# Tuning an antibody against a DUF5615 protein, swap by swap

A methionine sits on a helix of the target, a bacterial DUF5615 domain-containing protein, offering a flexible, greasy side chain at a site rich in charged residues. Our binder is an antibody Fv. Every structure and binding outcome here is computed rather than measured.

Target sequence: MDKVKIYTDEDLAIAISRALRLRGFKAYTTIEQGRSNSSDEEQIEYATSIGAVLLTHNVQDFPRIHYEFMRRGEHHCGIIIAKQVSVGEIVRSFLHLASTLSAEDMEDRLEYLSNW

Starting antibody: VH: EVQLQESGPSLVKPSQTLSLTCSVTGDSITIGYWNWIRKFPGNKLEYMGYIESSGFTLYNPSLESRISITRDTSKNQYYLQLNSVTTEDTATYFCARARILSSIDYWGQGTTLTVSS VL: QAVVTQESALTTSPGETVTLTCRSSTGAITEGQYVNWVQEKPDHLFTGLIGGTNKRIPGVPARFSGSLIGDKAALTITGAQTEDEAIYFCALWYNGAWVFGGGTKLTVL

Structure prediction before any mutation:
């Protein structure tokens, strides 16, 4: 079972991606990829193009984008919504999620880290 | 191992609300996709919609004005509500699980519901 | 919107290979439509066989395989057995819903 690969939007601290890499995950950030000016839809499209789950603080827009993708028959590699809590809390919740869900499990899926 | 069981009334009058329960054992409804599907007389299957583990719901556009799918994670149950029923809603109703969106794997036994005066 | 069409009935014999097909009115079937194949036996016993076009659901015998052939989806039973006598439905993920075909009754004589 393949582990999830992560793409974080510009609002997430770079320390999150660094912490996940130390734990053996492939993690990419919007800043490192030079995509800080991209729209929300461009961000999920890019994440999907590299096979990555989008990790975001944007609780408002990405659930709507998820609905629109599913309605239109479009696909993504997963969306994870995280509250603006500490790096440690985000990483802990992500590791719990990733111990349960594979990359395949996350396809077309919306998750909230607060549930993990 | 994983089992799904539908329950609810077998008869509902036109214009009323159909309400069904799916009880799940051997798995947790906090993971995966939890579907409702119905089979009409004449062997036609119609997909109704799902609730996913996060609570997100997606409904068949043909039913969107009348349908609601909800859950109670503490009871490991999810529910179907269909408003303003007509005799055309007479069918056998199934709940079904998918661990991932692309693969529906376990189905319940079905419960037959008749809409009649 | 989408109409999914299957053979109404097919007859085969034990040990033979039989292929059931599934066609969409909207065009060629794609991987992103996540074709499912489902078996119905008497008393409304539904069992998932194939999901994601070609992925066998755990516990399903290896004689069942799914594929895309040309514009259609196909379920192939290699070495049919008498217990394979059933109705087989395909389903496509289209515009936020599964769209089912009318089912193929497979008879194994």
């Amino acid at each position: 079972m393949d582990k999830v690969k992560i793409y974080t939007d510009e609002d997430l601290a770079i320390a999150i991606s660094r912490a996940l890499r130390l734990r053996g995950f492939k993690a990419y950030t919007t800043i490192e990829q030079g995509r800080s000016n991209s729209s929300d839809e461009e961000q999920i499209e890019y994440a999907t193009s590299i096979g990555a789950v989008l990790l975001t603080h944007n609780v408002q827009d990405f659930p709507r984008i998820h609905y629109e993708f599913m309605r239109r028959g479009e696909h993504h590699c997963g969306i994870i919504i995280a509250k603006q809590v500490s790096v440690g809390e985000i990483v802990r919740s992500f590791l719990h999620l990733a111990s349960t869900l594979s990359a395949e499990d996350m396809e077309d899926r919306l998750e909230y880290l607060s549930n993990w | 191992e994983v089992q799904l069981q539908e329950s609810g009334p077998s008869l509902v009058k036109p214009s009323q609300t159909l309400s069904l329960t799916c009880s799940v054992t051997g798995d947790s409804i906090t993971i995966g996709y939890w579907n409702w599907i119905r089979k009409f007389p004449g062997n036609k299957l119609e997909y109704m919609g799902y609730i996913e583990s996060s609570g997100f719901t997606l409904y068949n556009p043909s039913l969107e004005s009348r349908i609601s799918i909800t859950r109670d994670t503490s009871k490991n149950q999810y529910y179907l509500q269909l408003n303003s029923v007509t005799t055309e809603d007479t069918a056998t109703y199934f709940c079904a699980r998918a661990r991932i969106l692309s693969s529906i794997d376990y189905w319940g036994q079905g419960t037959t519901l008749t809409v009649s005066s | 919107q989408a109409v999914v069409t299957q053979e109404s009935a097919l007859t085969t014999s034990p040990g033979e290979t039989v292929t059931l097909t599934c066609r969409s009115s909207t065009g060629a079937i794609t991987e992103g439509q996540y074709v499912n194949w489902v078996q119905e036996k008497p008393d409304h016993l539904f069992t998932g066989l194939i999901g994601g076009t070609n992925k066998r659901i755990p516990g399903v015998p290896a004689r069942f395989s799914g594929s895309l052939i040309g514009d259609k989806a196909a379920l192939t039973i290699t070495g049919a057995q008498t217990e394979d006598e059933a109705i087989y439905f395909c389903a496509l993920w289209y515009n936020g819903a599964w769209v089912f075909g009318g089912g193929t009754k497979l008879t194994v004589l």

That methionine is target M70. Numbering is sequential along each chain and follows no antibody scheme. Each variant is built on and compared with the template, the best design so far.

## 1. Heavy-chain Y50W and light-chain K55Y

Heavy-chain Y50 in CDR-H2 grazes target M70, and light-chain K55 in CDR-L2 forms a salt bridge with target E104. Is this variant a gain, a loss or neutral for binding?

Prediction: A large loss. No reliable complex emerges. Tryptophan may crowd the interface and tyrosine lacks lysine's charge, but neither swap is tested alone.

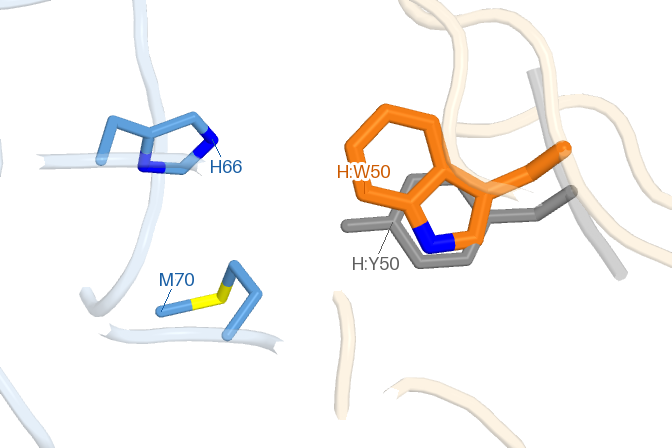
Heavy-chain Y50W near target H66 and M70, with the old side chain gray, the new one orange and target residues blue. Only one of the repeated predictions is pictured each time, with dashes for its possible hydrogen bonds; some don't hold up in repeat predictions, and the text doesn't count them.

## 2. Heavy-chain F56I and light-chain G96L

Heavy-chain F56 in CDR-H2 rests against target H66, Y67 and L110. Light-chain G96 in CDR-L3 shares a backbone-to-backbone hydrogen bond with target M70. How does this variant stack up against the template?

Prediction: Far behind it. The antibody cannot be placed with confidence. Losing a broad ring, adding bulk at a glycine, or both could be responsible.

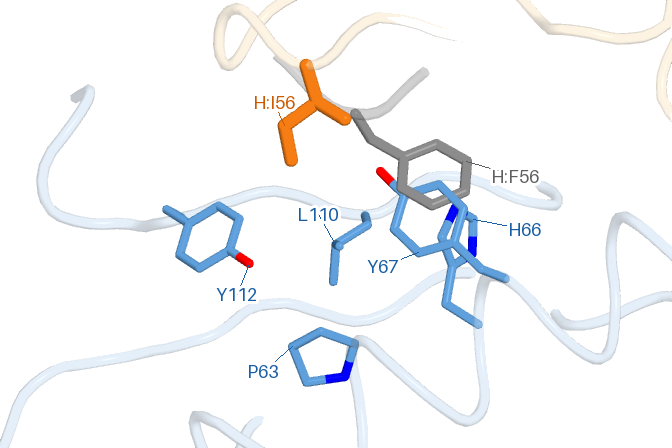
Heavy-chain F56I with target H66, Y67 and L110.

## 3. Light-chain G96Q

Now the glycine that bonds to the backbone of target M70 changes alone. In which direction does glutamine push binding?

Prediction: Sharply downward, with no dependable bound structure. Both the polar and the greasy replacement appear in losing variants, suggesting that this loop needs glycine's small size or backbone freedom.

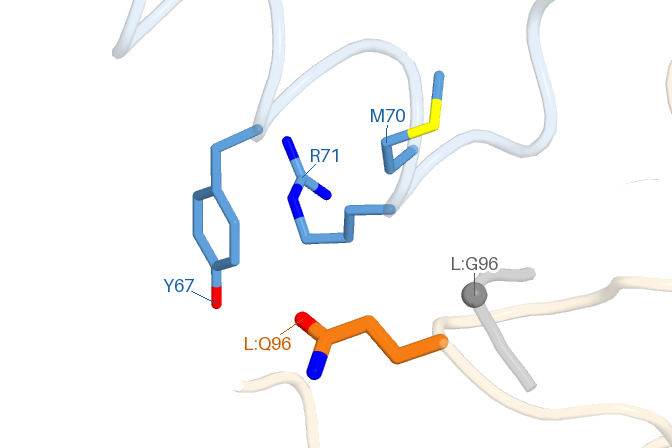
Light-chain G96Q with target Y67, M70 and R71.

## 4. Heavy-chain R99S

This CDR-H3 arginine forms a salt bridge with target D105 and a hydrogen bond to the backbone of target T100. Does serine disrupt association?

Prediction: Yes, severely. No convincing binding mode remains, probably because serine has neither the charge nor the reach to replace those links.

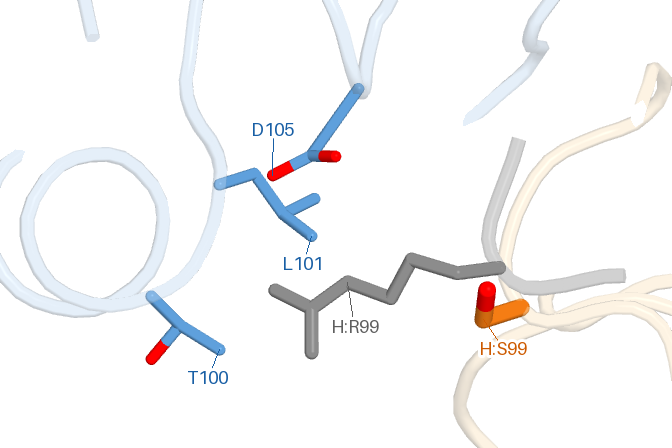
Heavy-chain R99S with target T100, L101 and D105.

## 5. Heavy-chain S53L

This CDR-H2 serine hydrogen-bonds to target R109 and E111. What verdict would you give leucine?

Prediction: Strongly unfavourable, and the bound arrangement becomes uncertain. A larger hydrocarbon side chain likely fits poorly beside two charged residues.

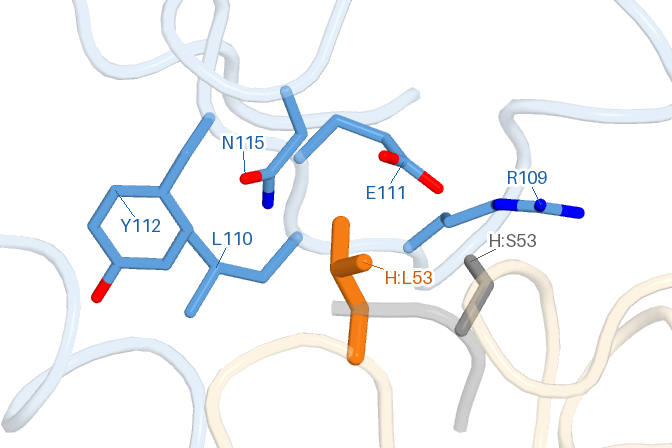
Heavy-chain S53L with target R109, L110 and E111.

## 6. Heavy-chain F56R

Arginine replaces the ring lying against target H66, Y67 and L110. Would you label this swap a gain, a loss or neutral?

Prediction: A large loss, without a trustworthy complex. Because the swap stands alone, it suggests that this patch prefers an aromatic face to a flexible, charged chain.

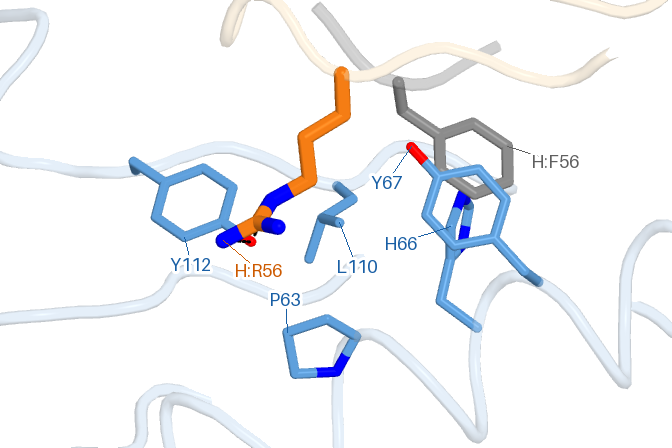
Heavy-chain F56R with target H66, Y67 and L110.

## 7. Heavy-chain L58Y and light-chain K55R

Heavy-chain L58 in CDR-H2 nestles against target Y67, M70 and R71, while light-chain K55 pairs with target E104. Where does this variant stand relative to the template?

Prediction: Far behind, with no clear placement on the target. Arginine preserves the charge, so tyrosine's bulk is the likelier culprit, though the pair leaves that unproven.

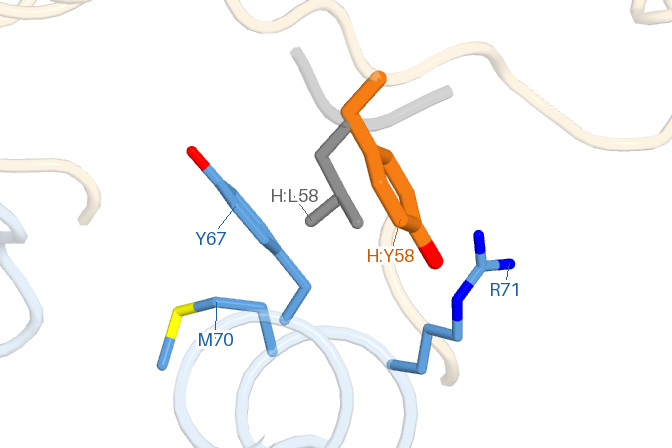
Heavy-chain L58Y with target Y67, M70 and R71.

## 8. Heavy-chain E52Q and light-chain Y34R

Heavy-chain E52 in CDR-H2 hydrogen-bonds to target H66 and the backbone of target L110. Light-chain Y34 in CDR-L1 leans on and hydrogen-bonds to target H75 and D108. Which way do these swaps move binding?

Prediction: Upward, and this variant becomes the template. Heavy-chain Q52 keeps the backbone bond and trades target H66 for E111. Light-chain R34 holds on to target H75 and forms salt bridges with E107 and D108.

Nearby, light-chain W93 and N95 gain hydrogen bonds to the target's M70 backbone and R71, respectively, while light-chain G96 loses its own. Removing a negative charge and adding a positive one plausibly suits this acidic stretch, although the credit cannot be divided.

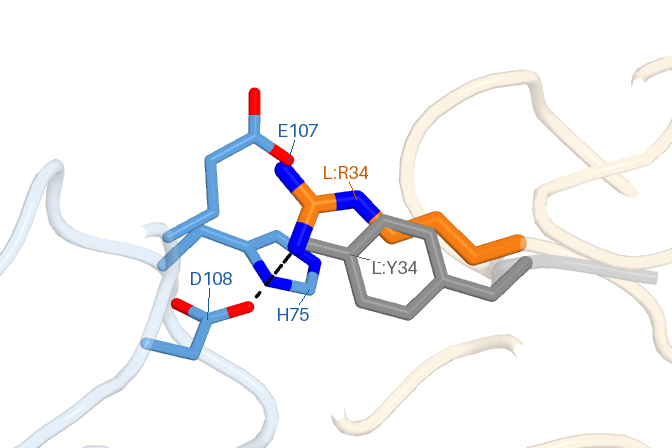
Light-chain Y34R with target H75, E107 and D108.

## 9. Heavy-chain S54N and L101F

Heavy-chain S54 in CDR-H2 bonds to the target's L110 backbone and touches its E111 and Y112. Heavy-chain L101 in CDR-H3 only brushes target M70 and D108. Do these swaps disrupt association?

Prediction: No, they promote it, and both enter the template. Heavy-chain N54 keeps the backbone bond and the contact with target Y112, while heavy-chain F101 settles against target M70 and D108, perhaps filling space that leucine leaves open. The gain comes despite lost hydrogen bonds from heavy-chain S53 and light-chain G32.

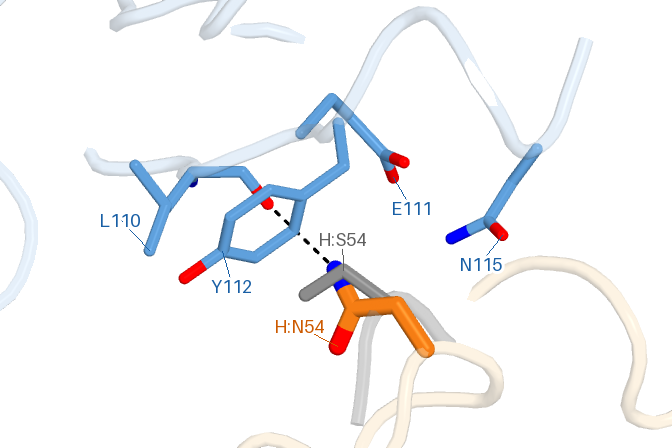
Heavy-chain S54N with target L110, E111 and Y112.

## 10. Heavy-chain Y33W and L58Q

Heavy-chain Y33 in CDR-H1 skims target E107, D108 and R109, and heavy-chain L58 lies against target Y67 and M70. What is your verdict on this pair?

Prediction: Very unfavourable; no credible complex forms. Glutamine may be too polar for leucine's greasy patch, or tryptophan too large for tyrosine's place.

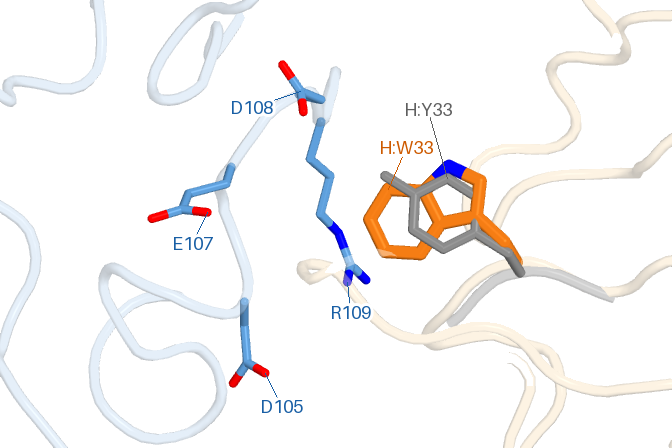
Heavy-chain Y33W, laid onto the template's pose, with target D105, E107, D108 and R109.

## 11. Heavy-chain T30I

This CDR-H1 threonine has no lasting contact with the target. Is isoleucine a gain, a loss or neutral?

Prediction: About neutral, so the template keeps threonine. Isoleucine finds no steady partner either, which probably explains the indifference.

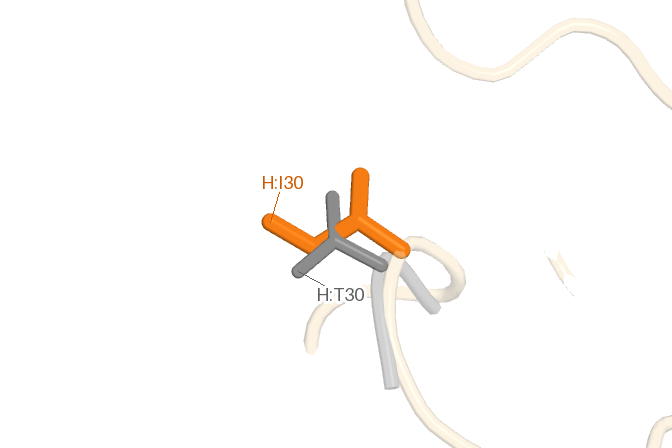
Heavy-chain T30I, with no target residue near enough to draw.

## 12. Heavy-chain I100N

This CDR-H3 isoleucine presses against target E104 and D105. How does asparagine compare with the template?

Prediction: It comes out ahead and is carried forward. Asparagine keeps only the contact with target D105, and heavy-chain Y33 now rests on target R109. A small polar amide may sit more comfortably beside two carboxylates than a hydrocarbon does.

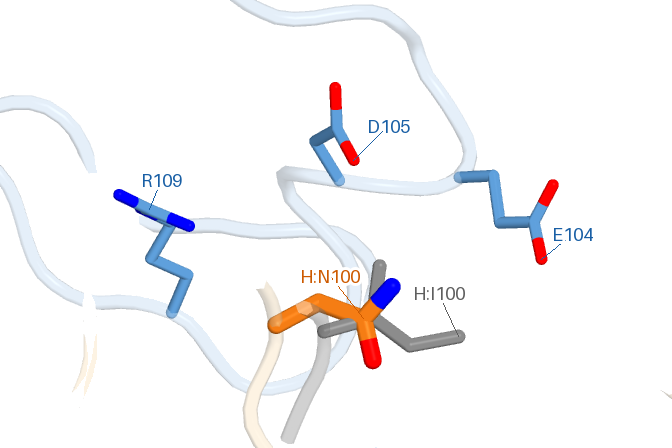
Heavy-chain I100N with target E104, D105 and R109.

## 13. Heavy-chain N54I and N100K

Heavy-chain N54 bonds to the target's L110 backbone and touches its Y112, while heavy-chain N100 meets target D105. In which direction does binding go?

Prediction: Steeply downward. Heavy-chain I54 contacts target L110, E111 and Y112, but the backbone bond is gone. Heavy-chain K100 gains a salt bridge with target E104, while neighbouring R99 loses its bond to the target's T100 backbone. The lost bonds may outweigh the new charge pair, and either swap could be at fault.

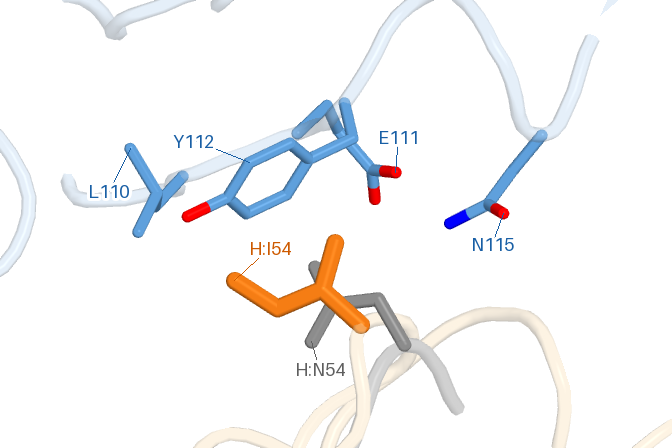
Heavy-chain N54I with target L110, E111 and Y112.

## 14. Heavy-chain N54S

The original serine returns in place of the asparagine that engages the target's L110 backbone and Y112. Does this disrupt association?

Prediction: Yes, association weakens, so asparagine stays. Serine makes the same contacts, and heavy-chain S53 even regains a hydrogen bond to target E111. The contacts do not explain this preference.

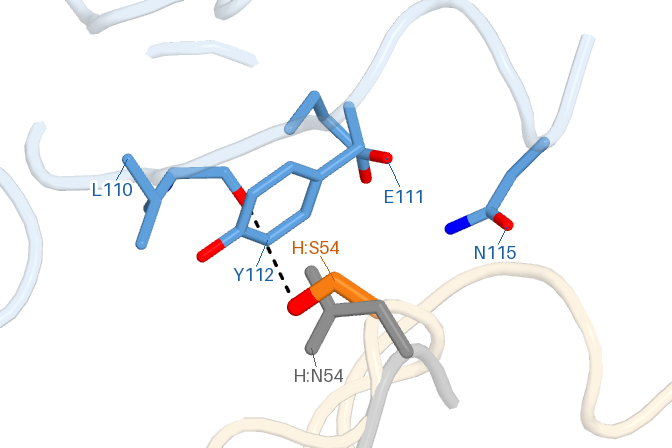
Heavy-chain N54S with target L110, E111 and Y112.

## 15. Heavy-chain Y33D and F56V

Heavy-chain Y33 rests on target R109, and heavy-chain F56 spans target H66, Y67 and L110. How would you judge replacing both rings?

Prediction: Highly unfavourable. Heavy-chain D33 forms a salt bridge with target R109, but heavy-chain V56 reaches only target Y67. Heavy-chain Q52 and R99 each lose a bond to the target backbone, and heavy-chain I31 parts from target W116. The shrunken contact at position 56 is a plausible cause, though aspartate may also suit this acidic neighbourhood poorly.

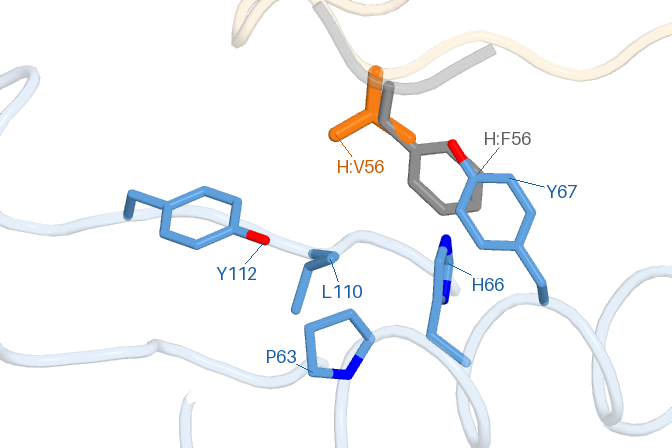
Heavy-chain F56V with target H66, Y67 and L110.

## 16. Heavy-chain Y50V and F101I

Heavy-chain Y50 lightly touches target H66 and M70, and heavy-chain F101 sits against that same methionine. Is this variant a gain, a loss or neutral?

Prediction: A large loss. Heavy-chain V50 has no stable target contact, though heavy-chain I101 meets target M70 and D108. Heavy-chain F56, P61 and E64 lose contacts with target L110, R71 and Y67, respectively, while two hydrogen bonds return elsewhere. One or both rings may help brace the surrounding interface.

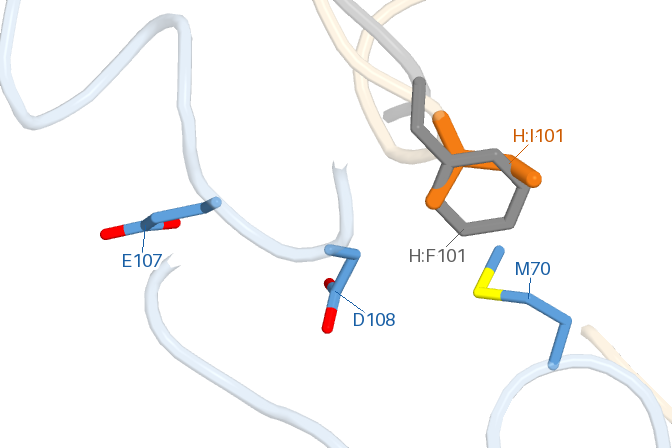
Heavy-chain F101I with target M70, E107 and D108.

## 17. Light-chain T53R

This CDR-L2 threonine makes no consistent contact with the target. How does arginine stack up against the template?

Prediction: Ahead of it, and the swap is kept. Arginine hydrogen-bonds to target H75 and forms a salt bridge with target E107, while the backbone of light-chain N95 gains a bond to target R71. Length and positive charge likely let it engage an acidic loop beyond threonine's reach.

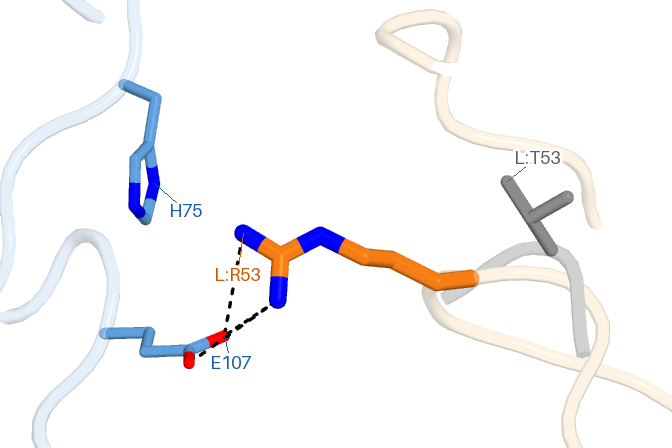
Light-chain T53R with target H75 and E107.

## What this target wants

The best design overall is variant 17, predicted to bind far better than the start and with a confidently modelled interface. It carries heavy-chain E52Q, S54N, I100N and L101F, plus light-chain Y34R and T53R.

Final antibody: VH: EVQLQESGPSLVKPSQTLSLTCSVTGDSITIGYWNWIRKFPGNKLEYMGYIQSNGFTLYNPSLESRISITRDTSKNQYYLQLNSVTTEDTATYFCARARNFSSIDYWGQGTTLTVSS VL: QAVVTQESALTTSPGETVTLTCRSSTGAITEGQRVNWVQEKPDHLFTGLIGGRNKRIPGVPARFSGSLIGDKAALTITGAQTEDEAIYFCALWYNGAWVFGGGTKLTVL

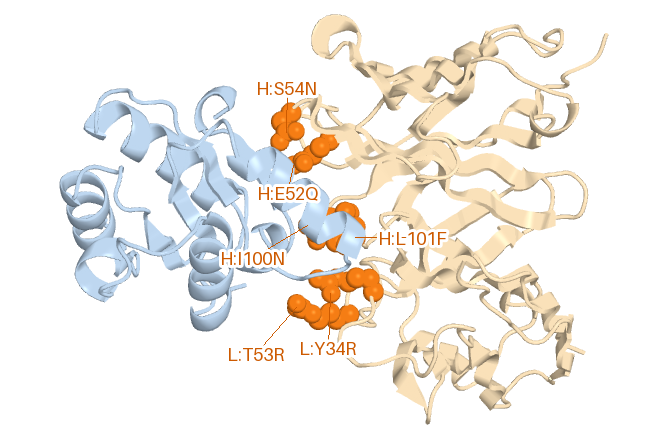
The whole final complex, with the target pale blue, the binder pale orange and side chains that differ from the start as orange spheres.

The predictions favor hydrophobic cover for the target helix bearing H66, Y67 and M70, supplied by heavy-chain F56, L58 and F101 and light-chain W93. Along the target strand from L110 to Y112, they favor neutral amides, heavy-chain Q52 and N54, that can bond to its backbone.

Opposite the target's acids, they favor well-placed positive charge: heavy-chain R99 for D105, and light-chain R34, R53 and K55 for D108, E107 and E104, respectively. At heavy-chain position 100, however, asparagine does best among the residues tried.

They argue against enlarging heavy-chain S53 or light-chain G96, shortening heavy-chain R99, or giving up the ring of heavy-chain F56. Variants that alter heavy-chain Y33, Y50 or L58 also fare badly, though always alongside another swap. A new salt bridge is predicted to pay when the surrounding packing and backbone bonds largely survive.